Shaping a minibinder for a bacterial amidase

A loop phenylalanine, next to a glutamate, is the landmark of this site on N-acetylmuramoyl-L-alanine amidase from Gammaproteobacteria. The site also includes a leucine-rich helix and the enzyme's amino terminus. All structures and effects described here come from a structural model, so they are plausible predictions that no measurement has verified.

The target sequence: MNEIIIHCADVPNGRGDTVEDINRWHRERGFTRDMSIAPEFNQDLQSIGYHYVIEVTGIIQSGRPLTESGAHVSGHNFNTVGICLIGRDQFTPDQWQSLRQLILDLRALLPAYTSVKGHREYNNNKTCPGFDVRTYAAQDYFPEAAHILKIT

The starting binder, with 71 residues in three helices: DNFSEEIFRRFFYEPHLKNFGLQGEKLEFTEEEERRFRSLIRKFRETGDMKYLAEILRLLRRKAKELRRRQ

Here is the predicted structure of the unmutated complex.
């Protein structure tokens, strides 16, 4: 386990989709978890490909346990942690706060050389996660203002 | 090294306890079991090998079953 990969759900910014919605969409795409190591873990989420989903309220939902490979980047699911932000390219202040804290906590759990990258760094044809993760990481995990979704 | 046992408990033990139906419970470990957990955590951090997380999970599941039998 040596990479953290940031994704977005590619849904309208600020829409209230949930981890259960992600699981349903992944089921429709034919994803199935390998439940053999932790059969009890999130039994209602049997298709989700991510380890974490950050909903628009900033709530961090778990998906697959860390003992299970993800299904979030073709060719790069092994030994990686997938984090998905609900949205497209603008995320709420609470989502940004939760993402930063989750990354810092995971880096305190994982090997010291663990990298943080965006999905599009593995696929030039993708825009996911809708922002430049290299810049984000270089700024100590604080976003550019253009990617902050204002809440009214 | 910024490792935190508190963060490891929050990100690994607590989610699995919730899924065992034991959210909010404390598992009691012997001193030997605590040394075993710390050793496995260290090996995971040194290697990144998920087999060490799987072993920790197996031990945690066994402790959770013990707690349920006594309730």
């Amino acid at each position: 386990m040596n990479e953290i990969i940031i994704h977005c759900a590619d849904v309208p910014n600020g829409r209230g989709d949930t981890v259960e919605d992600i699981n349903r969409w992944h089921r429709e795409r034919g994803f199935t978890r390998d439940m053999s190591i932790a059969p009890e873990f999130n039994q209602d989420l049997q298709s989700i490909g991510y380890h974490y989903v950050i909903e628009v309220t900033g709530i961090i939902q778990s998906g697959r346990p860390l003992t299970e490979s993800g299904a979030h980047v073709s060719g790069h699911n092994f030994n990686t942690v997938g984090i998905c932000l609900i949205g497209r390219d603008q995320f709420t202040p609470d989502q940004w706060q939760s993402l930063r804290q989750l990354i810092l906590d995971l880096r305190a759990l994982l090997p010291a050389y663990t990298s943080v990258k965006g999905h599009r760094e593995y696929n030039n044809n993708k825009t996911c996660p809708g922002f430049d993760v290299r810049t984000y990481a270089a700024q100590d995990y604080f976003p550019e203002a253009a990617h902050i979704l204002k809440i009214t | 090294d910024n490792f935190s046992e508190e963060i490891f408990r929050r990100f690994f033990y607590e989610p699995h306890l919730k899924n065992f139906g034991l959210q909010g419970e404390k598992l009691e470990f012997t001193e030997e079991e605590e040394r075993r957990f710390r050793s496995l955590i260290r090996k995971f951090r040194e290697t990144g090998d998920m087999k060490y997380l799987a072993e920790i999970l197996r031990l945690l599941r066994r402790k959770a079953k013990e707690l349920r039998r006594r309730q």

Every mutation is in the binder, and each variant is built on and compared with the incumbent, the best design so far.

How does R45T affect the starting binder? It probably underperforms the original. Binder Arg45, in helix 2, hydrogen-bonds to the backbone of target Ala108, Leu109 and Leu110, where a helix ends. Threonine may be too short to reach, and the variant has no reliable placement.

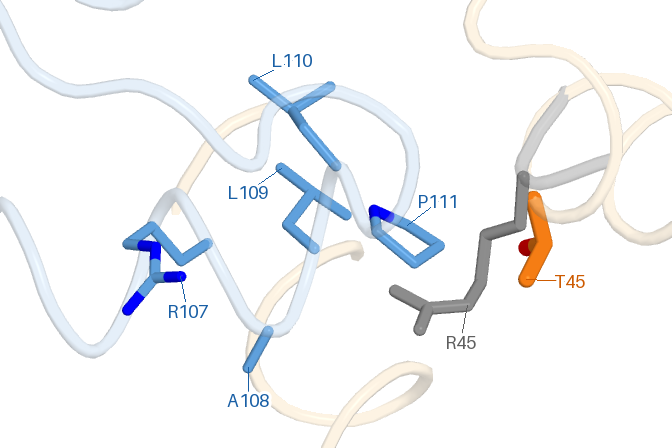
R45T, with the old side chain gray, the new one orange and target Arg107 through Pro111 blue. Only one of the repeated predictions is pictured each time, with dashes for its possible hydrogen bonds; the discussion ignores those that don't recur across predictions.

Does R45M leave binding better or worse? Worse, by prediction, and the pose is again uncertain. Methionine is long but uncharged, and its side chain donates no hydrogen bonds, suggesting that reach alone cannot replace arginine.

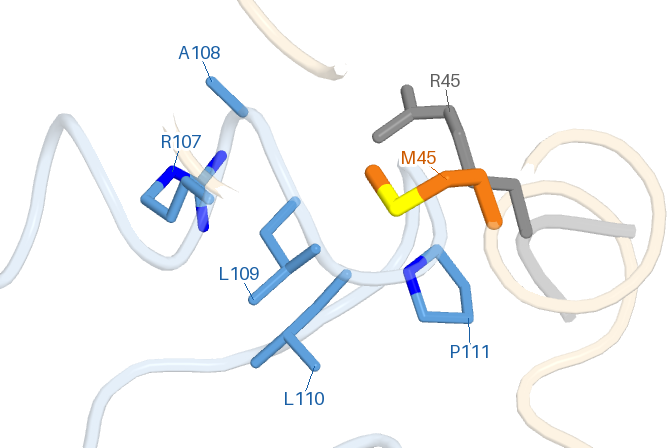
R45M laid onto the earlier pose, beside target Ala108, Leu109 and Leu110.

With a budget only for improved binding, does Q23P qualify? It qualifies; predicted binding rises, making this the incumbent. Neither residue at this loop position keeps contact with the target, so proline may act by stiffening the loop. Elsewhere, binder Phe3 gains target Ala108, and binder Met50 gains target Glu68.

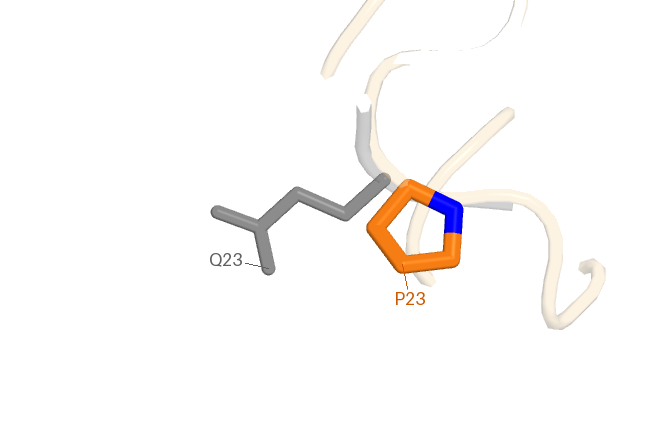
Q23P, with no target residue close enough to draw.

How does F12M+G48N+L57P compare with the incumbent? It probably underperforms. Binder Met12 loses target Thr67, while binder Asn48 keeps a hydrogen bond to target Met1. Binder Pro57 gives up target Ile37 and Ala38 and may distort helix 3, though no mutation can be blamed alone.

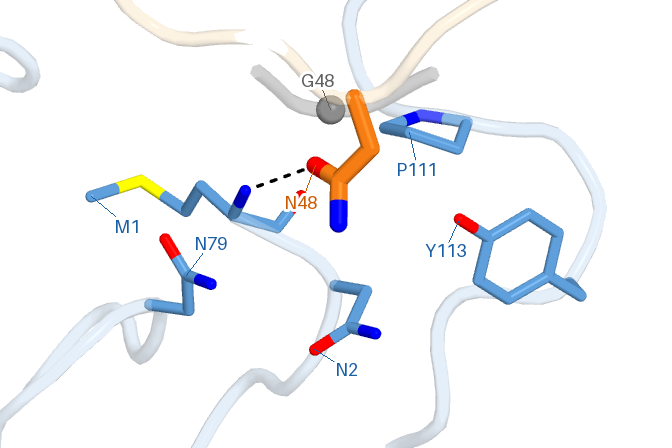
G48N near target Met1 and Pro111.

Is binding better or worse with F44Y? It is expected to be worse. This helix 2 ring keeps target Leu110 but trades target Met1 for Pro111. The added hydroxyl may fit poorly among these nonpolar neighbours.

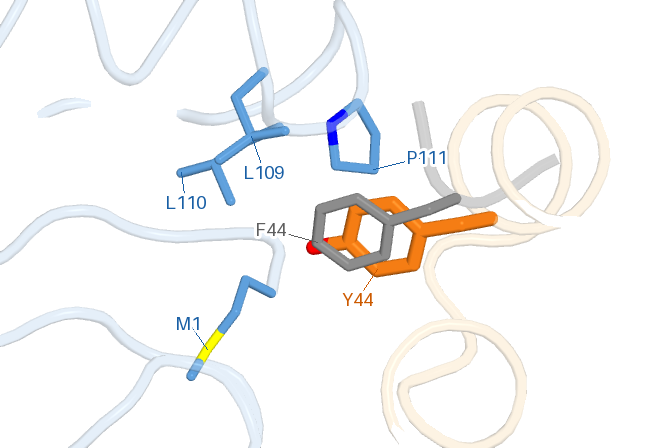
F44Y among target Met1, Leu110 and Pro111.

Does S4V+R61Y qualify as an improvement? It doesn't; predicted binding falls sharply, with no dependable pose. Valine lacks the hydroxyl of binder Ser4, a residue that hydrogen-bonds to target Ala108. Tyrosine cannot reproduce binder Arg61's salt bridge with target Glu40. Either loss could matter.

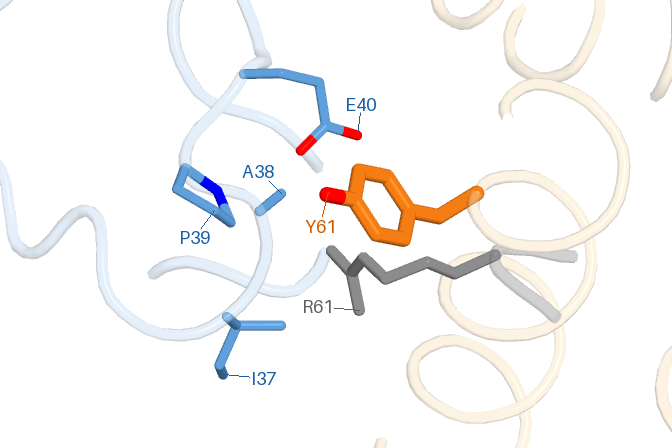
R61Y beside target Ile37 through Glu40.

How does F3I+S4V+N19R affect the binder? It probably falls far short of the incumbent. Binder Phe3 and Ser4 meet target Ala108, while binder Asn19 hydrogen-bonds to the backbone of target Asn42. Disturbing both ends of helix 1 may explain why no convincing arrangement emerges.

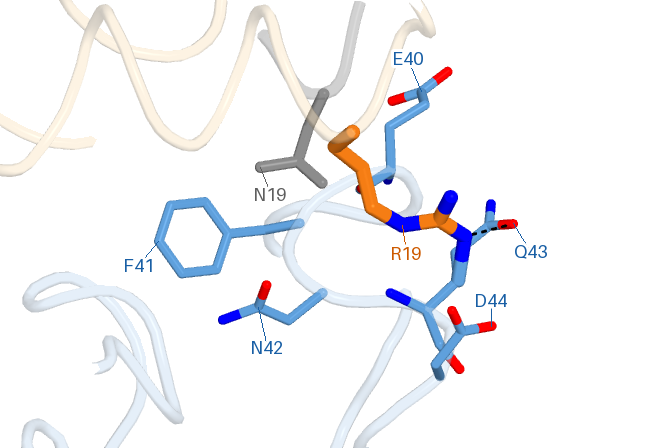
N19R near target Glu40, Phe41 and Asn42.

Does R10K+F11Y+N19L bind better or worse? Worse, in the model. Binder Lys10 preserves the salt bridge to target Asp105, and binder Tyr11 adds a hydrogen bond to it. Binder Leu19, however, loses the bond to target Asn42, which may outweigh that gain.

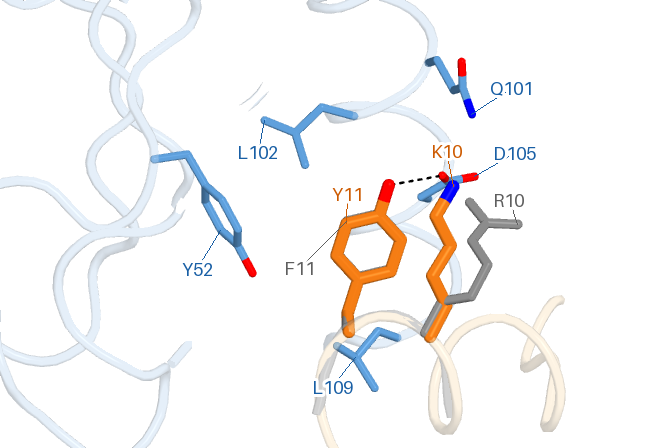
F11Y and R10K near target Tyr52, Leu102 and Asp105.

If only gains are worth funding, does F8M+P15Q+E46D qualify? It doesn't; computed binding drops steeply. In the incumbent, binder Phe8 rests on target Leu109, binder Pro15 meets target Phe41, and binder Glu46 grazes target Tyr113. The variant cannot be placed reliably, so the cause stays unresolved.

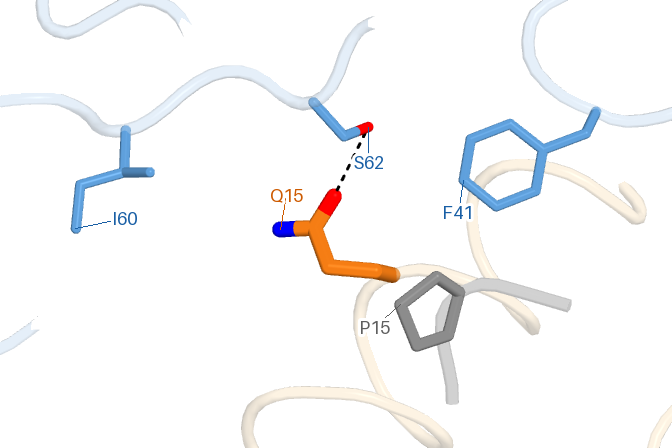
P15Q near target Phe41, Ile60 and Ser62.

How does I7L+P15Y fare against the incumbent? It probably underperforms. Binder Leu7 loses isoleucine's contact with target Asp105, and position 15 moves from target Phe41 to Ile60 as the binder shifts. Tyrosine may be too bulky for proline's place.

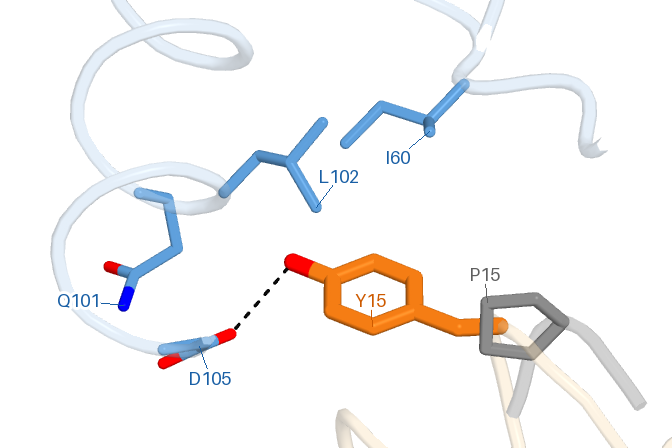
P15Y, with the old binder laid onto the new pose, near target Ile60 and Leu102.

Does L57M leave binding better or worse? Far worse, by prediction, with no trustworthy pose. Binder Leu57, in helix 3, lies against target Ile37 and Ala38. Methionine is also nonpolar, so its unbranched, flexible shape may be the difficulty.

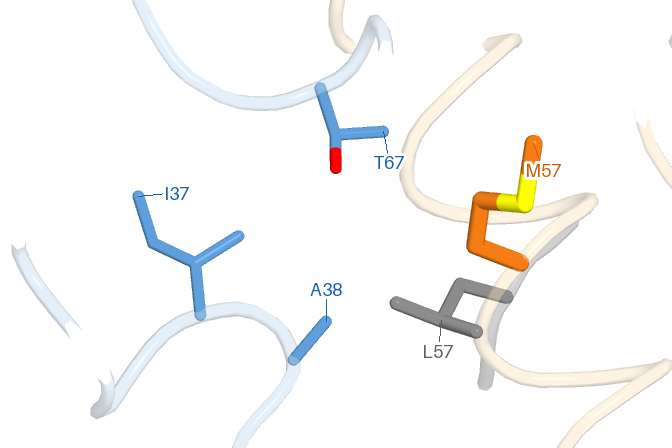
L57M near target Ile37, Ala38 and Thr67.

Does I7K earn a place among the improvements? It doesn't; modelled binding goes down. Binder Lys7 keeps the contact with target Asp105 and adds a salt bridge, so these contacts don't explain the decline. The charge may be redundant, since binder Arg10 already pairs with that aspartate.

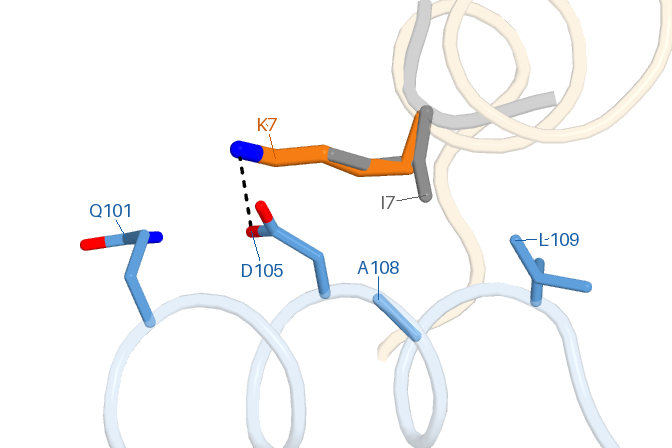
I7K beside target Asp105 and Ala108.

How does F8I+N19Y+A54L affect the binder? It probably underperforms by a wide margin, and its position is uncertain. It removes the ring that meets target Leu109 and the amide that bonds to target Asn42, while adding bulk near target Thr67. These effects cannot be separated.

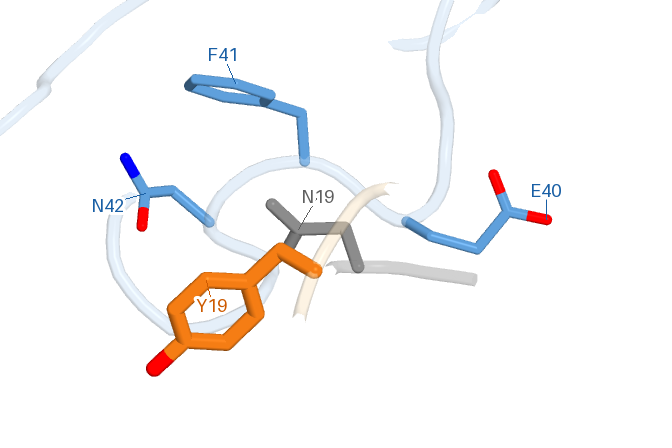
N19Y beside target Glu40, Phe41 and Asn42.

Is binding better or worse after F3H+R10L? The prediction is worse. Binder His3 retains target Ala108, but binder Leu10 exchanges a salt bridge for packing against target Asp105, Leu106 and Leu109. The binder shifts, and its Ile7, Phe8 and Phe11 lose contacts that the new packing may not repay.

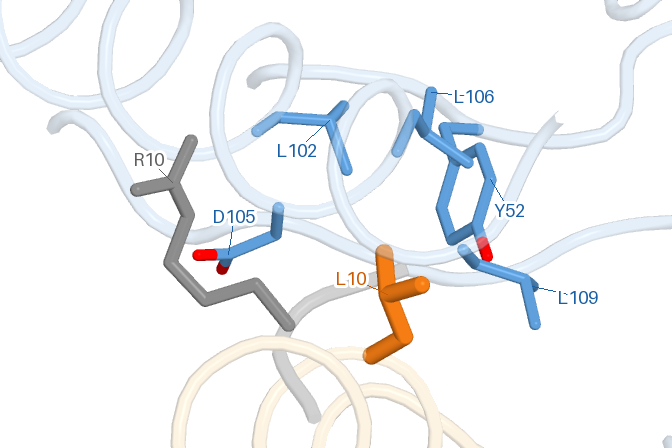
R10L, with the old binder laid onto the new pose, near target Asp105, Leu106 and Leu109.

On a budget reserved for gains, does F11L+L57Y qualify? It qualifies; predicted binding goes up, and it becomes the incumbent. As the pose shifts, binder Leu11 trades packing on target Tyr52 and Leu102 for Leu106 and Leu109, while its backbone hydrogen-bonds to that tyrosine. Binder Tyr57 leaves target Ile37 and Ala38 for Phe41, Pro65, Leu66 and Thr67, bonding to the Leu66 backbone. Leucine plausibly suits the leucine patch, and tyrosine offers both a broad surface and a hydroxyl, but neither earns the credit alone.

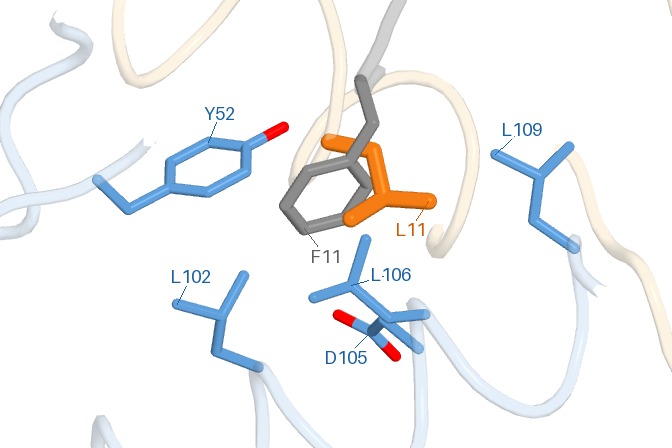
F11L among target Tyr52, Asp105, Leu106 and Leu109.

How does F3K+L11M+F12Y compare with that design? It probably outperforms it, and is carried forward. Binder Lys3 gives up target Ala108 and Leu109. Binder Met11 keeps leucine's packing without the bond to target Tyr52, and binder Tyr12 holds target Leu66 while exchanging Leu109 for Thr67. Another shift restores binder Ser4's bond to target Ala108 and binder Pro15's contact with target Phe41, so the benefit may lie in how helix 1 sits overall.

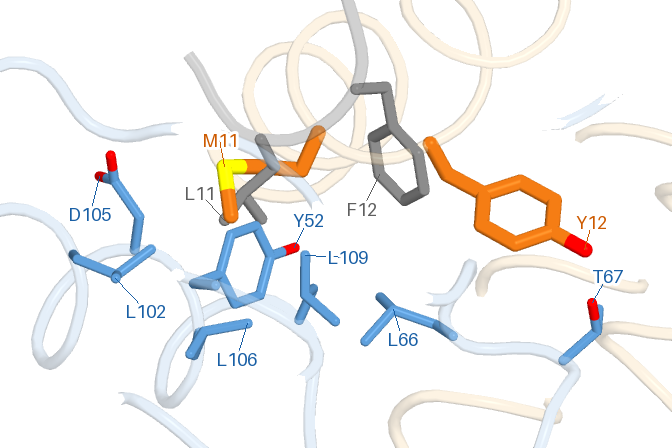
L11M and F12Y near target Leu66, Thr67, Leu106 and Leu109.

Does I7N+R45W leave binding better or worse? Much worse, the model predicts, with no settled pose. Asparagine replaces the nonpolar side chain against target Asp105, and tryptophan replaces the arginine bonded to target Ala108. This agrees with earlier losses at both positions.

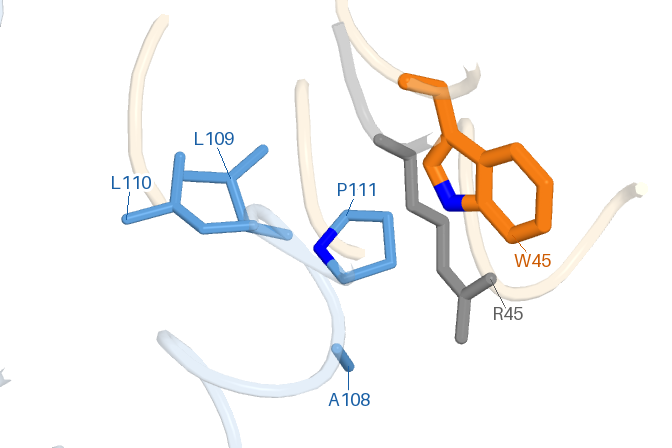
R45W beside target Ala108 through Pro111.

If a variant must improve binding, does H16L qualify? It doesn't; expected binding falls greatly. Binder Leu16 touches target Phe41 as histidine does. Binder Tyr12 loses target Leu66 and binder Tyr57 loses packing on target Glu40, but other contacts appear, leaving the size of the drop unexplained.

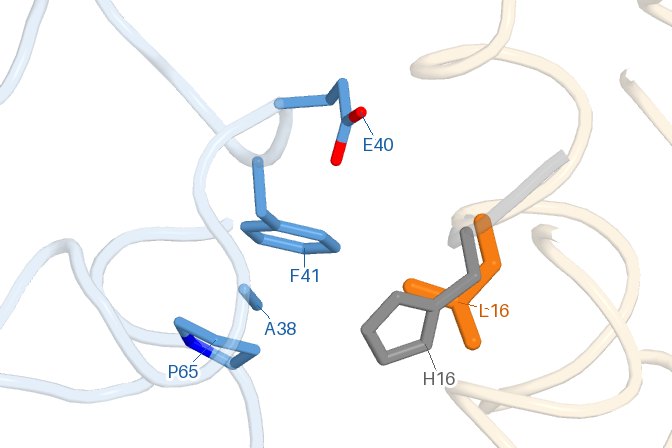
H16L near target Glu40, Phe41 and Pro65.

The best design carries F3K+F11M+F12Y+Q23P+L57Y and is predicted to bind far better than the start, with a confidently modelled interface.

Its sequence: DNKSEEIFRRMYYEPHLKNFGLPGEKLEFTEEEERRFRSLIRKFRETGDMKYLAEIYRLLRRKAKELRRRQ

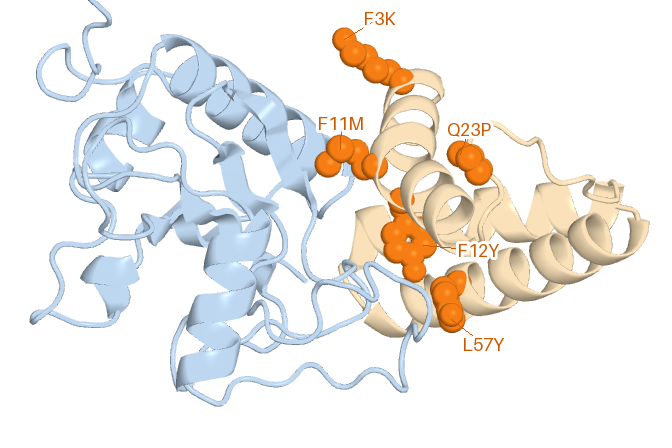
The final complex, with the target pale blue, the binder pale orange and side chains that differ from the start as orange spheres.

Along the target's helix, the predictions favor nonpolar binder Ile7 and Met11, the latter reaching target Leu106 and Leu109, with a positive charge at binder position 10 for target Asp105. Binder Ser4 and Arg45 supply hydrogen bonds to the backbone of target Ala108. Nearby, binder Phe44, Gly48 and Met50 hold target Met1, and binder Tyr12 and Leu53 cover target Leu66.

Around target Glu40 and Phe41, they favor the binder's compact Pro15, polar His16 and Asn19, and aromatic Phe20 and Tyr57, with that tyrosine now hydrogen-bonded to the glutamate. Proline suits binder loop position 23 on its own, whereas the gains at 3, 11, 12 and 57 come only in combinations. The predictions argue against replacing binder Arg45, and against lysine at 7, leucine at 16, tyrosine at 44 or methionine at 57, even where the swap looks conservative or adds a contact.